Engineer: The target is a hemerythrin domain-containing protein from Streptomyces armeniacus, with this sequence: MSGVRSVSRGAKGDTRQADIELLERVDALPRGDSSRRAYADAATVELVCHSVLETTYLHPAVRARVADADTIVARGADAHARIEALLEEWESRALDDPGFDRILDQLLQKVRRRLANQEEHLFHRLRNAYPAGTLNELGTAIRQARKQCMAQAYPSTPDVPAAPGLPASDDGLVSRTLTLFTELRPVRAERGRMS

The starting binder, a 91-residue minibinder, is: MKLSKEEIEKEIEKYEKKIKKGLKKVKNKKNLKELAKYLKKELKKIKNPELRKEIIKKIVLLLRRAGRKNKKLKKEYYEAIIEFIAFSREE

Backbone model:
């Protein structure tokens, strides 16, 4: 989730993100390779984290100063909802199910499109509405919040986790990741720096 | 006020029934906003932090399940879920 760390830099640099890299890693591994599940789970956690942090940190900033904020926020919410629906279907598919790769392709397409839309609309508006220093502070807060989420989900290793450390549940990984955010305390800098 | 594990679980079940009953009445965006407002009011009455957190988790899960069943209000359910996540992160 480097999108907000690069809000002041985001449109200039490499568009690759941790969630896209994880999806691409799943895509690159041979069909049937058991490690594909671990990378798919990590990608799911990253994608859900991305959606929550954008909505809880970036959308309020857009609403505070951007005239067409409702359009920007609605577009983001729609993209997040569509991606999460795919992630739910994806986690229910066995690795040898052709649907697993079909959904992976759809996820890659939608996540890349979401990134492009963010750069063209969300980040563009934020750069015009806020000083660079303010955007850098916002990016730092988001990066810290993402680090908390990933540390809670993968407390022992970030490289190739066998499974997330999230509590066992009848609900899927998407739901468990969402509820993780109800337990994480916001960093005070995250809450006070935007106003 | 400290509650035993069993007391917390019993209270969670009580709130789950209230949430499910409220969700059955949601027909449009206005109904969903009214339910969210009601649930926030109920959450503010809960003094036990552990219980409050568990109830919020249940709300998030049930809203998510309801949103999967209702393509017409899918975006609105997503927004409500995030609203409760944001609510849980306020101090």

What is the site like?

Analyst: It is mostly helical, taking in target residues from S51 to T56, A74 to E88 and D171 to P186, with acidic, small and hydrophobic side chains. All structures and binding effects here come from evaluating computer-modelled interfaces, not from measurement. The starting binder, our first reference, has no reliable placement on the target.

Engineer: Then binder K57, in helix 3, has no known partner. Would K57L be a stronger or a weaker candidate?

Analyst: Weaker, by prediction. This design has no settled position either, so contacts cannot explain it.

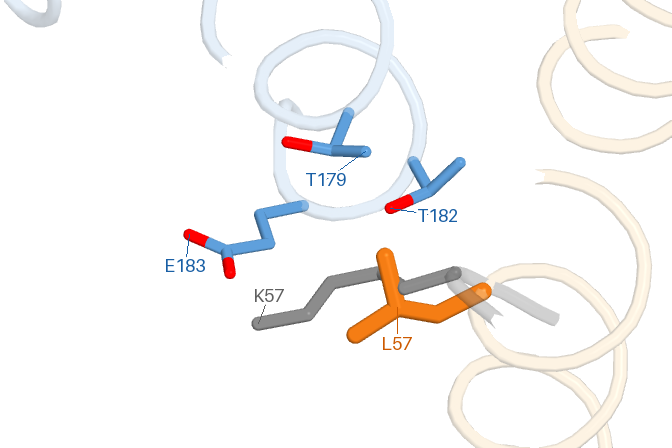
K57L near target T179, T182 and E183, with the old side chain gray, the new one orange and target residues blue. Throughout, dashed lines are the polar contacts of just the one model drawn; the text goes by what most predictions agree on, which may be fewer bonds.

Engineer: How does Y78T, in binder helix 4, alter the interaction?

Analyst: The tyrosine has no defined contacts, and the predicted interaction is essentially unaltered. The binder remains unplaced, so we learn little about this position. The reference stays.

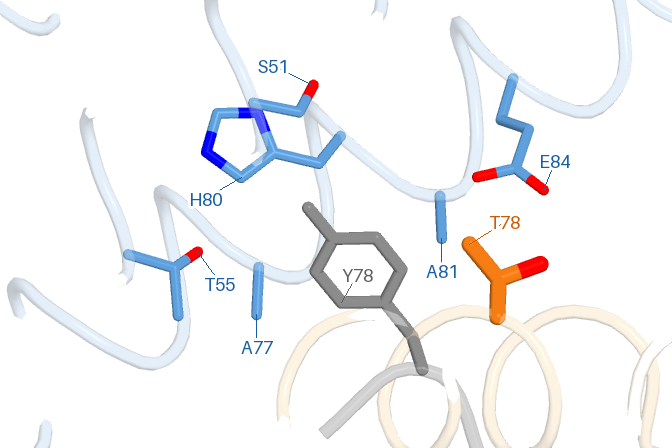
Y78T near target T55, A77, H80, A81 and E84.

Engineer: Binder R89, in helix 4, also lacks a defined partner. Does R89M improve binding, or is it a liability?

Analyst: It improves predicted binding and becomes the reference. The binder now settles, with M89 against target T56 and F181. A flexible, nonpolar side chain probably suits that patch better than a charged one.

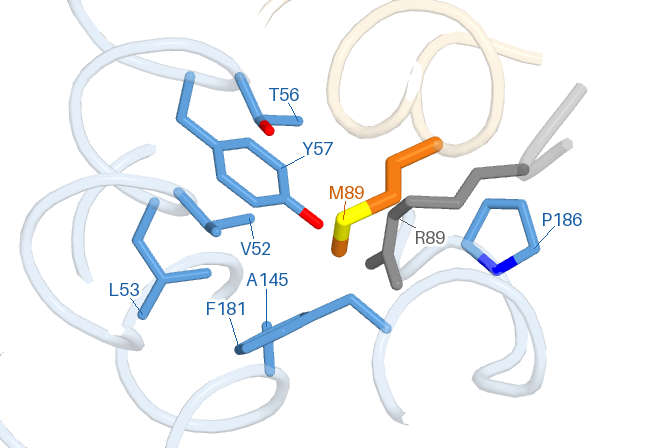
R89M near target T56, Y57, F181 and P186.

Engineer: Claim: K57V and the reference bind about equally. True or false?

Analyst: Binder K57 now lies against target E183 and forms a salt bridge with it. So false; the variant is predicted to bind worse. Its placement becomes uncertain, plausibly because valine, like leucine, cannot pair with an acid.

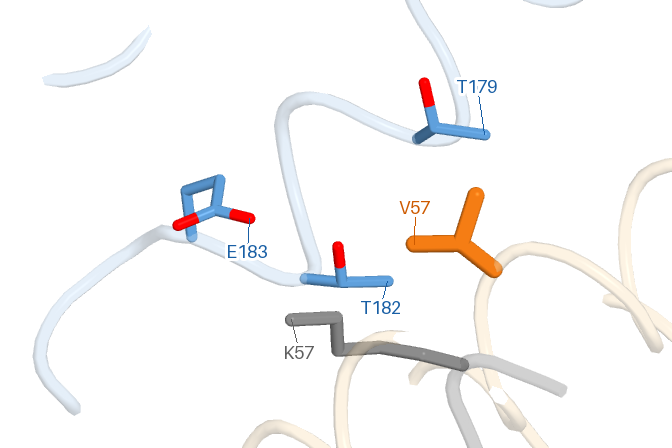
K57V near target T179, T182 and E183.

Engineer: Binder I82, in helix 4, rests on target T55 and L178. Is I82E predicted to bind more strongly?

Analyst: No, far more weakly, and it has no dependable pose. Glutamate gives up hydrophobic packing and would bring negative charge near target E84, a likely repulsion.

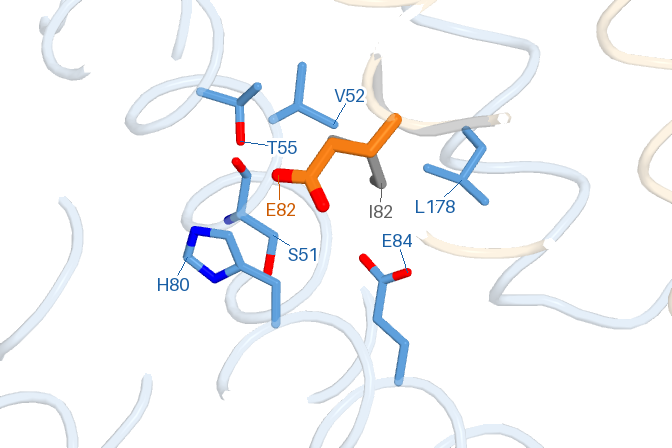
I82E laid onto the reference pose, near target T55, E84 and L178.

Engineer: Binder K74, in helix 4, forms a salt bridge with target E88. Would K74L be stronger or weaker?

Analyst: Stronger, the prediction says, and it becomes the reference. L74 sits on target A81 and the binder shifts. Binder L61, R68 and K75 gain packing on target T179, E88 and D78 respectively, though R68 loses a hydrogen bond to target S175. Like-charge pairings also disappear, binder K75 with target R82 and binder E79 with target D78. The benefit may come from this whole adjustment.

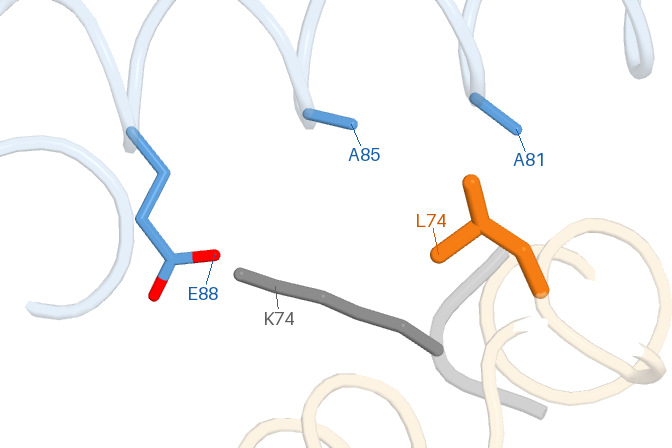
K74L near target A81, A85 and E88.

Engineer: What does L61A, in helix 3, do to the interaction?

Analyst: It removes the leucine lying on target T179, and the modelled interaction is diminished. Alanine only grazes target D171, and binder R68 stops packing on target E88. A methyl group seems too short to fill the space.

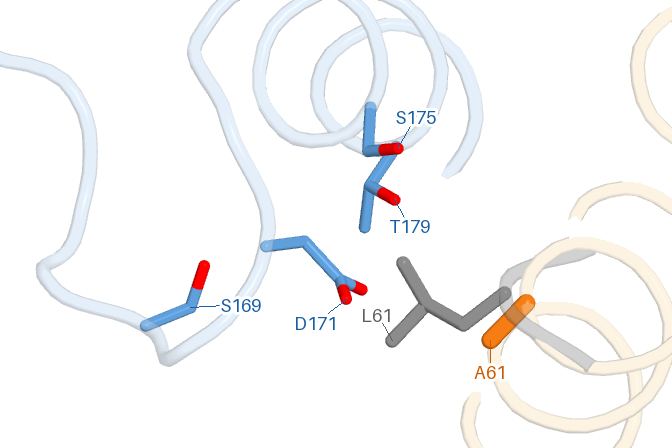
L61A near target D171, S175 and T179.

Engineer: Binder K57 pairs with target E183, and binder M89 now touches target Y57. Is K57N/M89I an improvement or a liability?

Analyst: A large predicted liability, leaving the binder's position unresolved. Asparagine lacks the charge, and isoleucine is shorter and more branched than methionine. Either or both could be responsible.

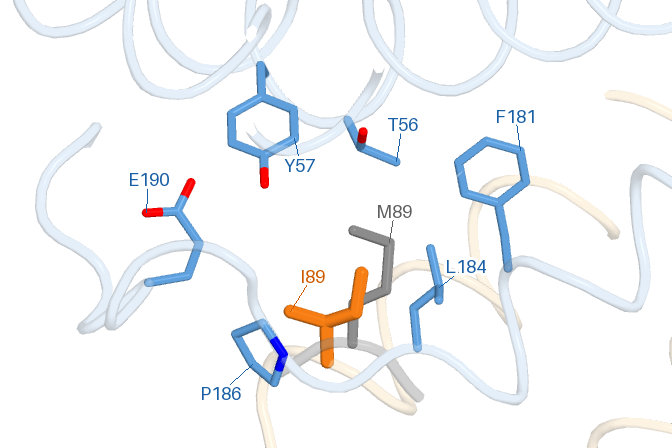
M89I from the K57N/M89I design, laid onto the reference pose near target T56, Y57 and F181.

Engineer: Binder R65, in helix 3, makes salt bridges with target D170 and D171. Claim: R65Y binds about as well as the reference.

Analyst: False; it is expected to bind worse. Tyrosine finds no lasting partner, and a new backbone hydrogen bond between binder E90 and target R188 does not compensate. The acidic loop probably prefers a positive neighbor.

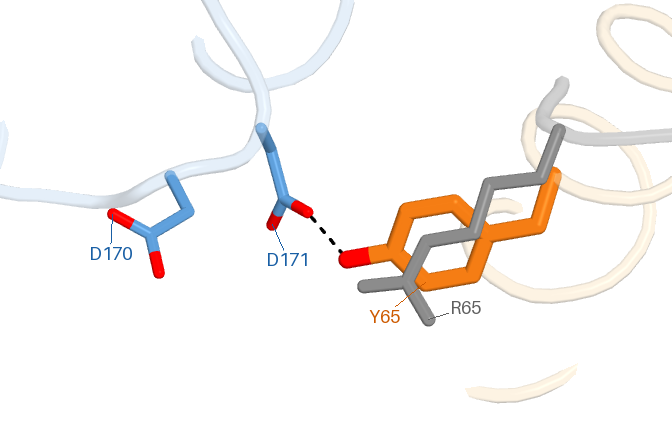
R65Y near target D170 and D171.

Engineer: Binder Y78 hydrogen-bonds to target T55 and lies across A77, H80, A81 and E84, while binder E79 touches target A77. Is Y78F/E79D predicted to bind more strongly?

Analyst: No, more weakly. F78 keeps target H80, A81 and E84 and adds L178, but loses A77 and the hydrogen bond. The shorter D79 hardly reaches A77. Both the missing hydroxyl and the reduced reach may matter.

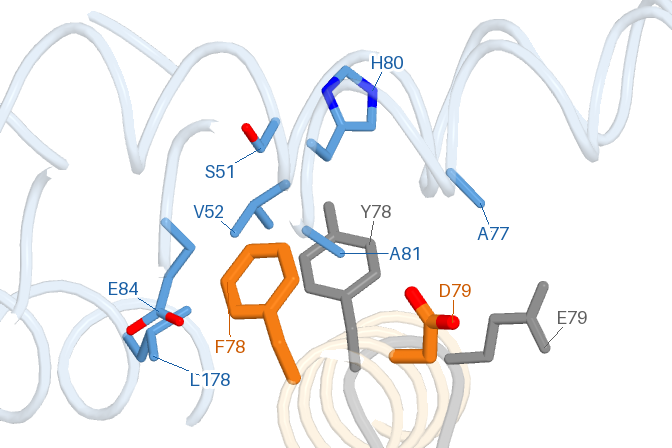
Y78F/E79D near target A77, H80, A81, E84 and L178.

Engineer: Would R65H/L74K be a stronger or a weaker candidate?

Analyst: It replaces the arginine paired with target D170 and D171 and the leucine on target A81. The prediction is weaker. H65 holds no stable contact, and K74 just brushes target A85. Binder Y78 and E79 come off target A77, and binder I82 off target V52. Lost charge and looser packing are both plausible causes.

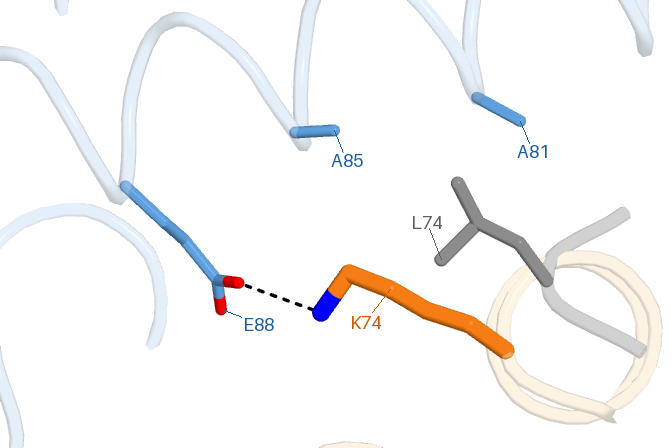
L74K from the R65H/L74K design, near target A81, A85 and E88.

Engineer: Binder R68, in helix 3, packs and forms a salt bridge with target E88. How does R68H alter the interaction?

Analyst: It is diminished in the model. Histidine touches target A85 and E88 and hydrogen-bonds to E88, but it is mostly uncharged, which probably makes it a poorer partner for that acid.

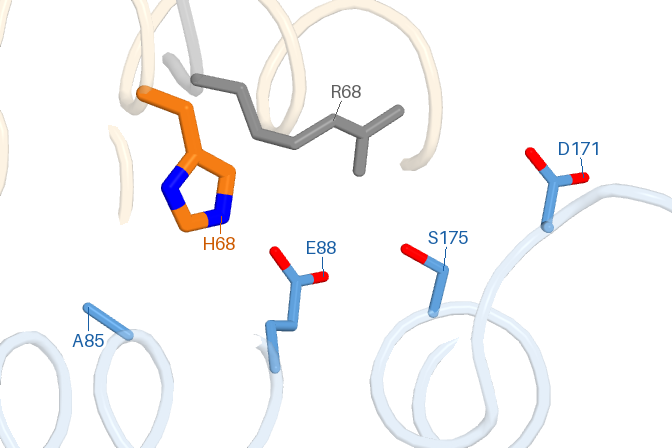
R68H near target A85 and E88.

Engineer: Binder E79 rests on target A77, and binder I82 on target V52 and T55. Does E79L/I82R help or hurt?

Analyst: It greatly improves predicted binding and becomes the reference. L79 stays on A77, without an acid's charge. R82 still packs on T55, and adds a hydrogen bond to target S51 and a salt bridge with target E84. Binder Y78 gains packing on T55, while binder R64 leaves target L178. Both mutations make the binder more positive, which should suit an acidic surface, but this design cannot divide the credit.

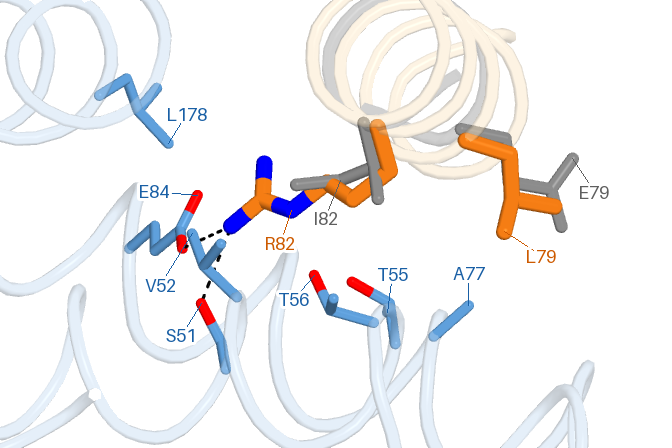
E79L/I82R near target S51, T55, A77 and E84.

Engineer: Binder R64, in helix 3, forms salt bridges with target E84 and E88 and a hydrogen bond to the E84 backbone. Binder L74 sits on target A81. Claim: R64K/L74V binds about as well as the reference.

Analyst: False; its computed binding is far worse. The binder adopts a different pose, with K64 on target L184 and V74 on target D171. Arginine's branched tip and leucine's length may both help fix the orientation, but their effects are not separated.

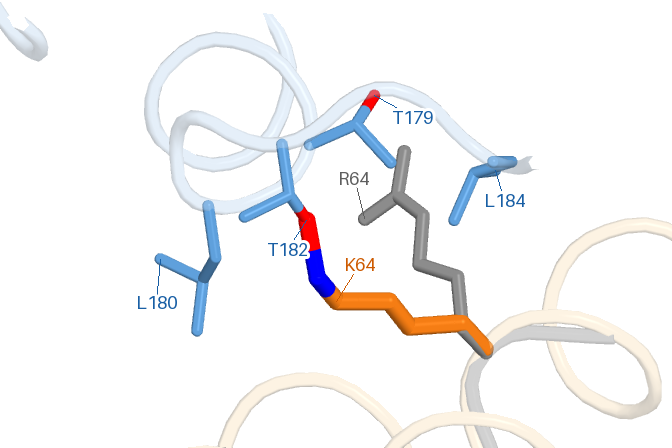
R64K from the R64K/L74V design, with the old binder laid onto the new pose near target T179, T182 and L184.

Engineer: Binder I56, in helix 3, touches target T182. Is I56F predicted to bind more strongly?

Analyst: No, far more weakly. F56 still touches T182, but other contacts rearrange. Binder V60 gains target L178 and T179, and a like-charge contact between binder E54 and target E183 goes. Binder L61 leaves target S175, and binder R64 gains target V174 but loses its hydrogen bond to the E84 backbone. The bulky ring may displace the helix, though these mixed changes do not explain so large a drop.

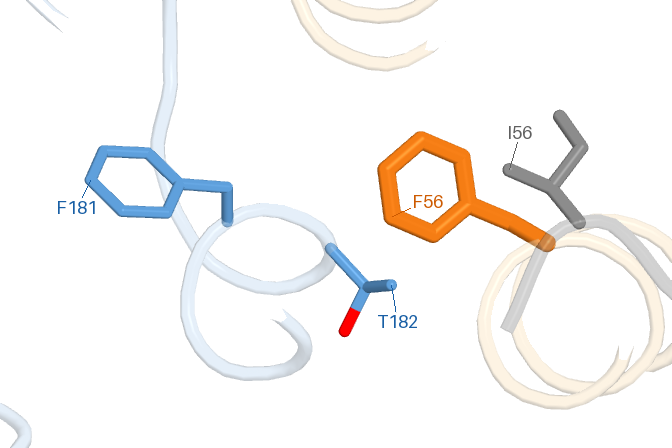
I56F near target F181 and T182.

Engineer: Would K57R/Y78I be stronger or weaker?

Analyst: Binder K57 pairs with target E183, and binder Y78 spans target T55, A77, H80, A81 and E84. The variant is predicted to be far weaker, with no reliable placement. Arginine keeps the charge, so suspicion falls on losing the broad ring, but R57 may also fit badly.

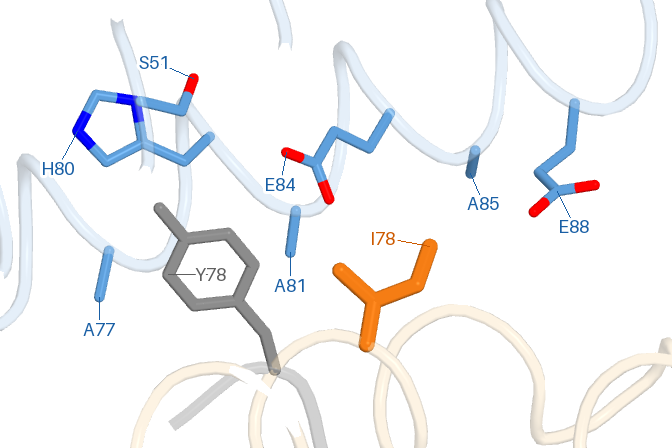
Y78I from the K57R/Y78I design, near target A77, H80, A81 and E84.

Engineer: Binder R82 engages target S51, T55 and E84. What does R82L do to the interaction?

Analyst: The modelled interaction is greatly diminished. Leucine packs on target V52, T55 and H80 but cannot make the hydrogen bond or salt bridge. Binder R64 and A86 gain packing, yet R64 loses its bond to the target E84 backbone, and binder L61 leaves target D171 and S175. With L79 unchanged, this shows that arginine matters in its own right, probably through its charged tip.

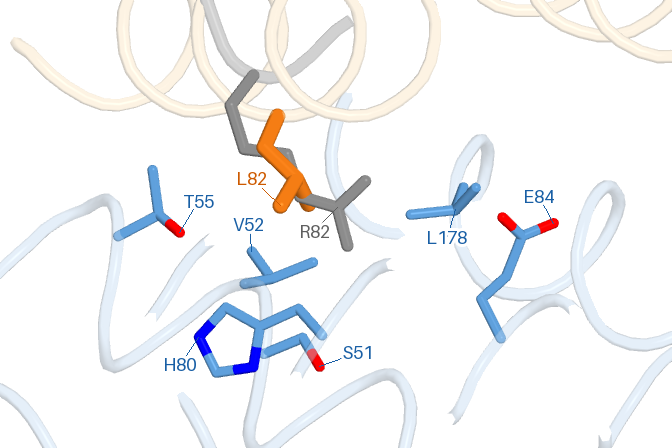
R82L near target S51, V52, T55, H80 and E84.

Engineer: Binder R65 forms a salt bridge with target D171. Is R65K an improvement or a liability?

Analyst: Neither; it is predicted to be about neutral, and the reference stays. Lysine makes no persistent contact. Given the poorer result with tyrosine, nearby positive charge may matter more than a fixed salt bridge.

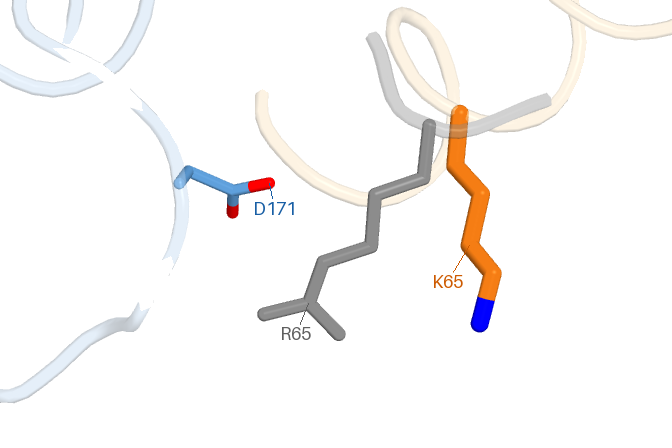
R65K near target D171.

Engineer: Which design is best overall?

Analyst: The one carrying K74L/E79L/I82R/R89M, with a confidently modelled interface and far better predicted binding than the start: MKLSKEEIEKEIEKYEKKIKKGLKKVKNKKNLKELAKYLKKELKKIKNPELRKEIIKKIVLLLRRAGRKNKKLLKEYYLAIREFIAFSMEE

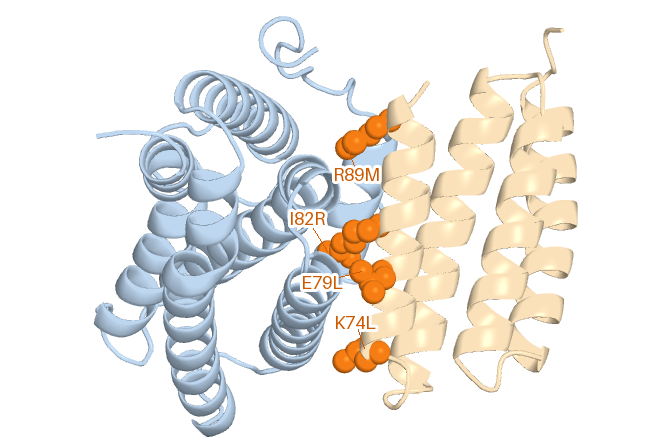
The final complex, with the target pale blue, the binder pale orange and the side chains that differ from the start as orange spheres.

Engineer: What does this target want from a binder?

Analyst: The predictions favor positive side chains facing its acids: binder K57 at target E183, R64 at E84 and E88, R68 at E88, and R82 at E84 and S51. Binder position 65, near target D171, takes arginine or lysine.

They also favor well-sized nonpolar packing: binder L61 on target T179, I56 on T182, L74 on A81, and M89 on F181 and P186. Binder Y78 and L79 cover the area around target A77, though the evidence for them comes from paired mutations. Binder I81 and I85 pack on target L178 but are untested.

The predictions argue against glutamate or leucine at binder position 82, uncharged replacements at 57, 65 or 68, alanine at 61 and phenylalanine at 56.